# A minibinder for cytosolic iron-sulfur assembly component 2A

The target was cytosolic iron-sulfur assembly component 2A, a eukaryotic protein. Its binding site lay mostly along helices near the N-terminus, where a hydrophobic stretch gave way to charged residues.

Target sequence: MELLSGFLSSFRGSSREKAQPRIMDERALEVYDIIKNIRDPEKPSTLEDLDVVSESCVSVQEVDDECYLVIIRFTPTVPHCSLATLIGLCLRVKLQRCLSFKHKLEIYISEGTHSTEEDINKQINDKERVSAAMENPNLREIVEQCVTEPD

The starting design, a 94-residue minibinder with three helices: SKEKMARKLRAQTAAARAEAEALREEILQMMEDAQDPDLLELREDAIETFDEFLENAKDSLVMYRKMIKMSKTFKGMLEAEIAKIRAERAAANQ

Predicted starting complex, target first:
């Protein structure tokens, strides 16, 4: 009985917590909801199902009026740099198409997931490499298959 | 599209509010059905707690999800307390 009463007091206190940064948390959930159903390029499952992404992987910060910095850290299922780069492209394409707000995007592999994570993170965030990759019709087709929702 | 995503967010928020409200009703019914004087007294505090949380959540998906999480934890604690009460009643009848 005392444990129930104590928990209710904690419950009530939680309702009174300041909602700031409530808008940033809602933006982060919007981002996550867009990316969670992206299909893995190598497995017949979504990034959420494979624990490649989770709600905690996304943070959003306001950088200007009406512009947000979106930061995503993901964990690829296997230690292949080509897979990590491809997942990074899928994340970028899906968000660029579907996000409702103006944003800047940074995408990283979680620390300790690859021996060359620093190099992979540079590639994922390099605008010239991203543009060049999307000019490749084979990569573009793979990305489309991963980011397109089934009817 | 931007409009498709906004509609999806509103739908998720409405679904989360509905789930929080359903958990509230379920928990309050459990407390009443246990027919325990201490749980009936605590039930008044629970009503105030849930209703204050719903008022303060004010269309925030994050807040409704927080309420759901805390409500599920409370429900688990309540189930354990009810099981304890039932075991004590059974032992007293032996």

All structures were computed, and each mutation's effect was inferred from the modelled interface rather than measured. Each variant was made from, and compared with, the current lead, initially the starting design.

## Helices 2 and 3 along the target's first helix

Thr49Val + Glu81Arg left predicted affinity about the same. Valine, similar in shape to threonine, kept its place against target Leu8, Phe11 and Arg12. Binder Glu81 had touched target Met1 and Leu4 and hydrogen-bonded to the Met1 backbone, whereas arginine kept only the Leu4 contact. That hydrogen bond seemed dispensable, at least alongside the valine.

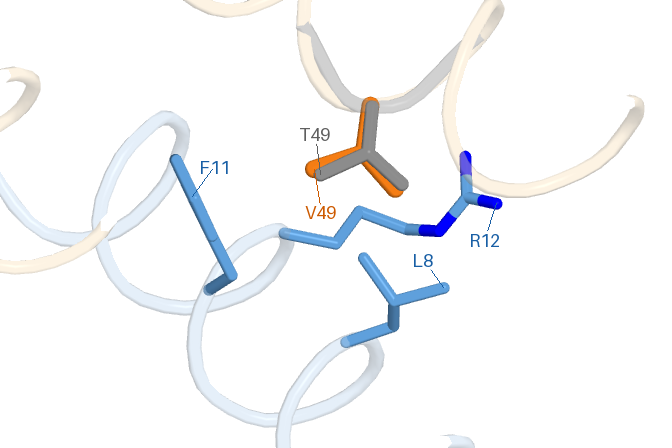
Thr49Val beside target Leu8, Phe11 and Arg12, with the old side chain gray, the new one orange and target residues blue. Here and below, any dashes link polar atoms that lie close in one sampled model; a bond that most other predictions lack is treated as absent in the text.

Lys66Leu + Met70Trp was predicted to neither boost nor diminish binding. Tryptophan retained methionine's contacts with target Phe7, Phe11 and Ser14, reached Ser10 and hydrogen-bonded to Ser14. However, leucine only grazed target Ser14 and Arg22, where lysine had rested firmly on Ser14, and in the shifted pose binder Phe53 also left that serine. Gains and losses may have cancelled.

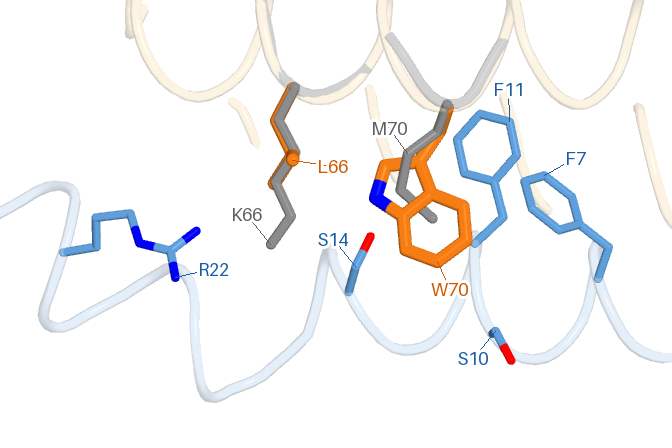
Lys66Leu + Met70Trp with target Phe7, Ser10, Phe11, Ser14 and Arg22.

## Helix 1 and the following loop

Gln12Glu + Asp36Asn made little difference to predicted binding. Binder Gln12 had hydrogen-bonded to target Asp33, while glutamate, in a shifted pose, sat near the like-charged target Glu55. A new contact between binder Met63 and target Ala19 may have offset the repulsion. Both residues at position 36 merely brushed target Met1.

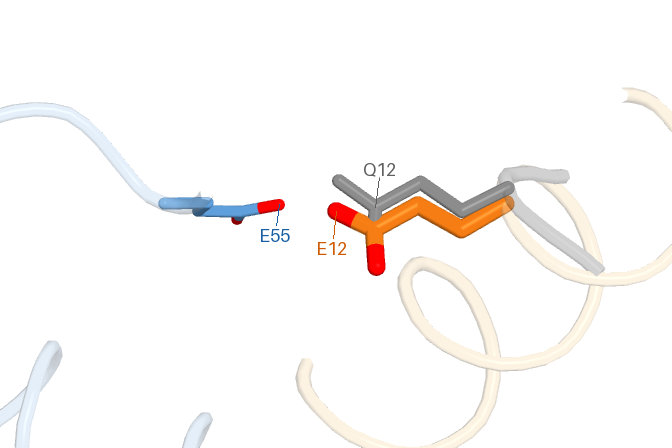
Gln12Glu near target Glu55.

## Around target Leu4, Leu8 and Phe11

Phe50Val + Leu78Ser was predicted to diminish binding. In the current lead, Phe50 lay against target Phe11, and Leu78 against target Leu4. The variant could not be placed reliably, so its contacts were unknown. Shrinking one hydrophobic side chain and making another small and polar plausibly left this surface poorly covered, though neither mutation could be blamed separately.

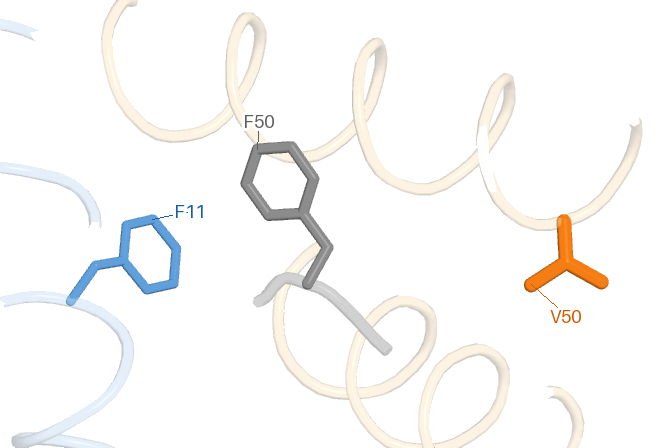
Phe50Val laid onto the current lead's pose, beside target Phe11.

With Lys2Gln + Thr49Tyr, predicted affinity held steady. Position 2 had no consistent target contact either way. Tyrosine kept threonine's contacts with target Leu8 and Arg12 but traded Phe11 for Ser9. As the pose shifted, binder Met67 left target Phe11 and binder Phe74 reached it, among other adjustments, suggesting that the interface accommodated the ring without profiting from it.

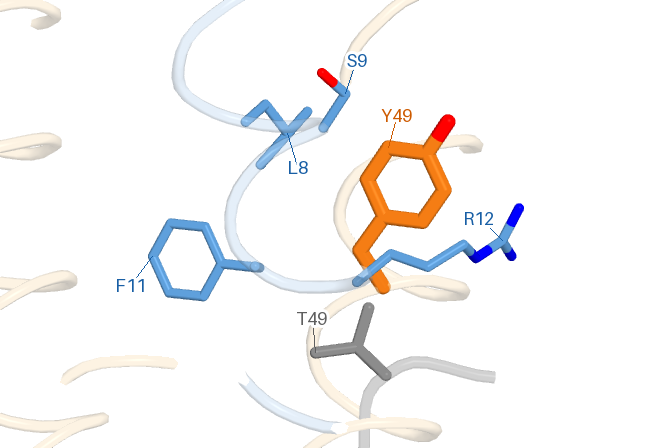
Thr49Tyr among target Leu8, Ser9, Phe11 and Arg12.

The Asp45Glu variant was expected to bind about as well as the current lead. Aspartate had only skimmed target Leu8 and Arg12. Glutamate, longer by a methylene group, settled against Leu8, apparently adding too little to matter.

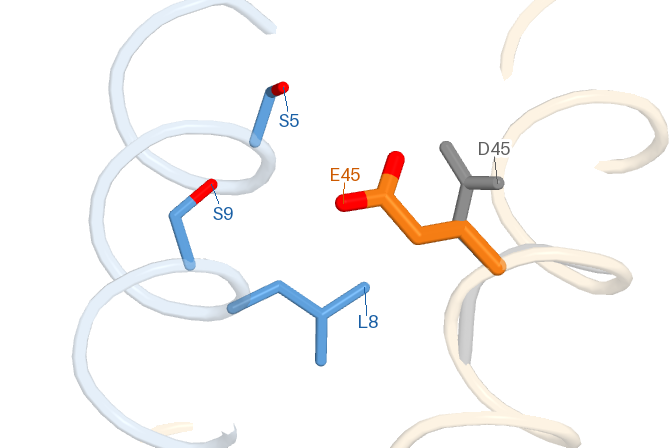
Asp45Glu beside target Ser5, Leu8 and Ser9.

Asp45Glu + Glu81Tyr also left predicted binding essentially unchanged. Glu45 again reached target Leu8. Tyrosine covered target Met1 and Leu4, as Glu81 had, but lacked the backbone hydrogen bond, another hint that this bond was not essential.

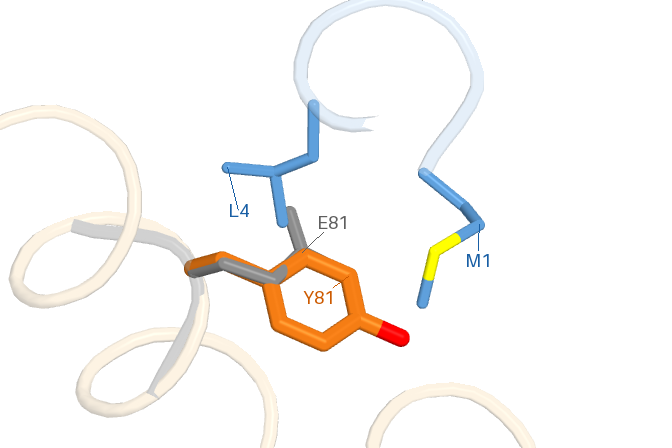
Glu81Tyr beside target Met1 and Leu4.

## The target's acidic surface

For Leu61Val + Val62Trp, predicted affinity was similar to the current lead's. Both original residues, at the start of helix 3, had contacted target Leu29. After a shift in pose, valine met target Asp25, tryptophan met target Ala19, and binder Lys8 formed a salt bridge with target Asp33. The binder seemed to have exchanged its contacts for others of equal worth.

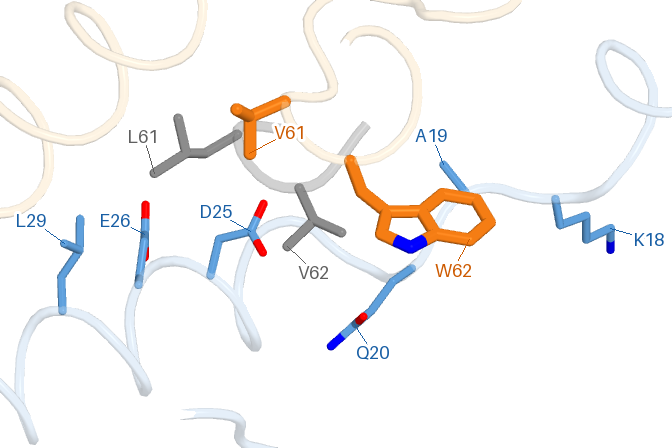
Leu61Val + Val62Trp with nearby target residues, including Ala19, Asp25 and Leu29.

Gln12Arg + Thr49Val was predicted to boost binding and replaced the starting design as the current lead. Where glutamine had hydrogen-bonded to target Asp33, arginine lay against target Glu55 and formed a salt bridge with it. Valine preserved threonine's contacts with target Leu8, Phe11 and Arg12. A long, positive side chain suited this acidic surface and offered a plausible explanation, but neither mutation was tested alone.

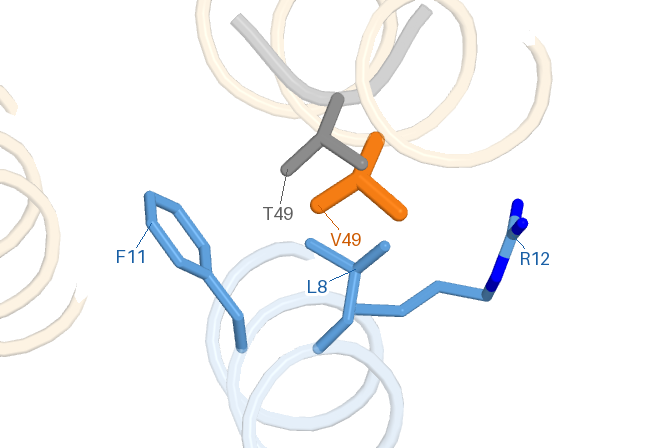
Thr49Val against target Leu8, Phe11 and Arg12.

## Packing and charge pairs along the binder's helices

Phe74Tyr + Leu78Tyr had no appreciable effect on predicted affinity and was not kept. The tyrosines preserved their predecessors' contacts, position 74 with target Leu4, Phe7 and Leu8, and position 78 with Leu4. Elsewhere, binder Arg65 gained contacts with target Glu55 and Ser56, while binder Met77 lost target Leu4. Hydroxyl groups appeared tolerable here when large rings still supplied the packing.

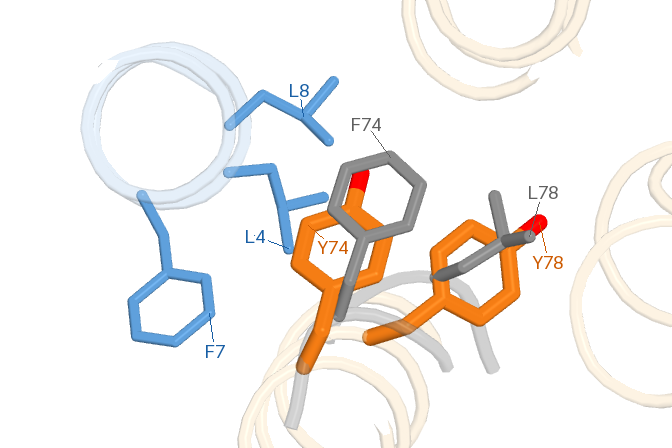
Phe74Tyr + Leu78Tyr over target Leu4, Phe7 and Leu8.

Predicted affinity was lower for Leu9Glu + Leu78Ile. In the current lead, Leu9 nestled against target Arg22, Asp25 and Leu29, but glutamate found no stable partner. Isoleucine still touched target Leu4. Replacing hydrophobic packing with a negative charge near acidic residues was a likely cause, although the isoleucine could have contributed.

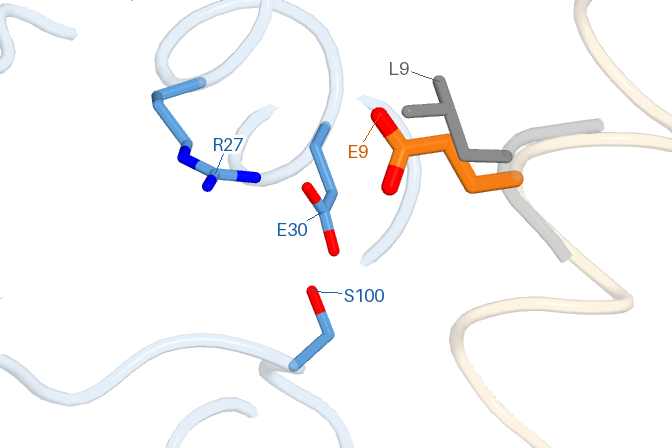
Leu9Glu with target Arg27, Glu30 and Ser100.

The Glu48Gln + Met67Ile variant was expected to be a weaker binder. Binder Glu48 had formed a salt bridge with target Arg12, and binder Met67 had leaned on target Phe11. No dependable pose emerged for the variant. Glutamine lacked the charge for that bridge, and branched isoleucine may have fitted less well than flexible methionine, so either or both could have been responsible.

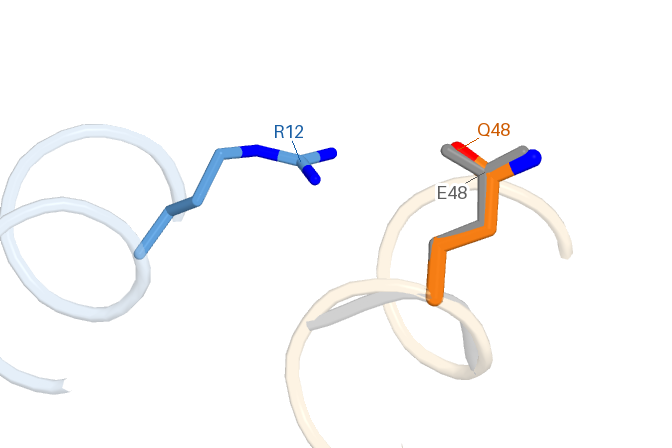
Glu48Gln laid onto the current lead's pose, beside target Arg12.

Asp45Glu, now made in the design carrying Arg12 and Val49, was again neutral for predicted binding and was set aside. A glancing contact with target Leu8 once more became a firm one, and binder Met63 reached target Ser15, without evident benefit.

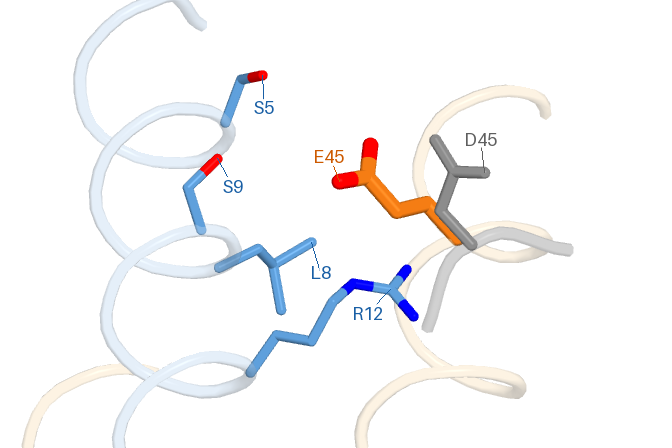
Asp45Glu with target Ser5, Leu8, Ser9 and Arg12.

## In and around the binder's loops

Pro37Glu + Lys58Gly gave higher predicted affinity and became the current lead. Neither position touched the target consistently, before or after, so their own contacts did not explain the result. Nearby, binder Asp59 gained a backbone hydrogen bond with target Arg22, and binder Met63 met target Ser15. Glycine may have let the loop before helix 3 settle differently, but replacing the proline at the start of helix 2 could also have mattered.

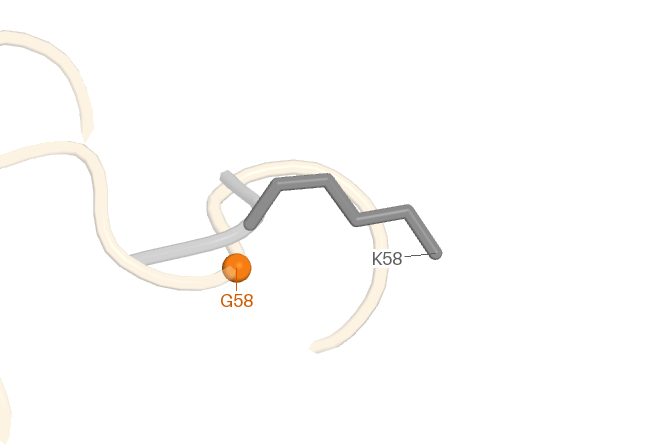
Lys58Gly, with no target residue close enough to be drawn.

Arg12Gln + Asp36Pro was predicted to diminish binding sharply. Restoring glutamine removed the salt bridge to target Glu55 and left only a faint contact with target Asp33. Proline lost aspartate's light touch on target Met1. Elsewhere on helix 1, Lys8 lost its bridge to target Asp33, and Met5 moved from target Glu26 and Leu29 to Ile34 and Cys98. Arginine may have anchored this helix, or proline may have distorted the loop that positioned it.

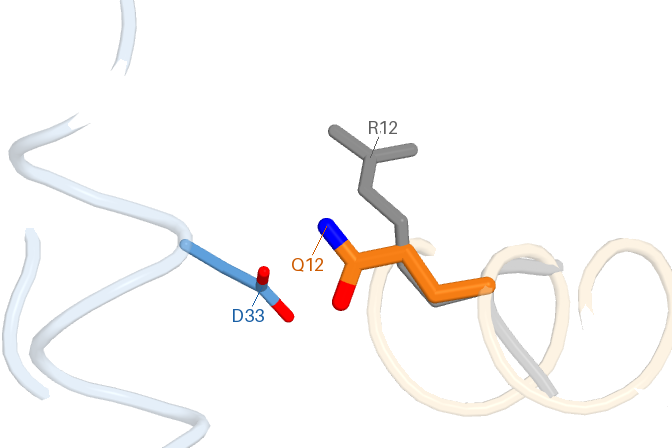
Binder Arg12Gln near target Asp33.

Val62Ala was expected to make a much stronger binder and became the current lead. Valine had by now only grazed target Asp25. With alanine, a backbone hydrogen bond formed to that residue and binder Leu61 also closed onto it, while binder Met63 left target Ser15. The smaller side chain probably let the start of helix 3 approach more closely, which was consistent with the lack of gain from the earlier variant bearing tryptophan here.

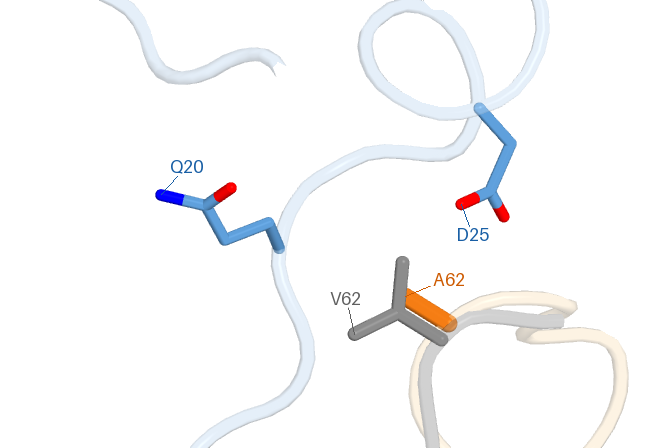
Val62Ala beside target Gln20 and Asp25.

## The whole interface

The best design overall carried Gln12Arg + Pro37Glu + Thr49Val + Lys58Gly + Val62Ala. Its predicted affinity was far higher than the starting design's, and its interface was modelled with confidence.

Final sequence: SKEKMARKLRARTAAARAEAEALREEILQMMEDAQDEDLLELREDAIEVFDEFLENAGDSLAMYRKMIKMSKTFKGMLEAEIAKIRAERAAANQ

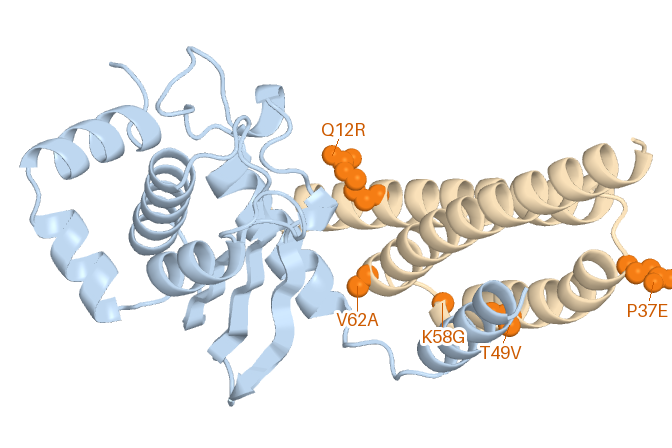
The final complex, with the target pale blue, the binder pale orange and side chains that differ from the start as orange spheres.

The predictions favored a broad hydrophobic face over target Leu4, Phe7, Leu8 and Phe11, supplied by binder Leu42, Phe50, Phe53, Met67, Met70, Phe74, Met77 and Leu78. At its edge, acidic Glu48 and Glu52 paired with the target's Arg12 and Arg16. Larger side chains at binder positions 45, 49, 70, 74 and 78 were tolerated but brought no predicted gain.

On helix 1, the favored arrangement placed hydrophobic Met5 and Leu9 against target Leu29, with positive Lys8 and Arg12 facing target Asp33 and Glu55. The clearest single preference was for a small residue, alanine, at binder position 62 beside target Asp25, while Gly58 and Glu37 were favored as a pair. The warnings all came from paired mutations and were less certain, but they argued against shrinking binder positions 50 and 78, putting an acid at 9, neutralizing 12 or 48, and introducing proline at 36 or isoleucine at 67.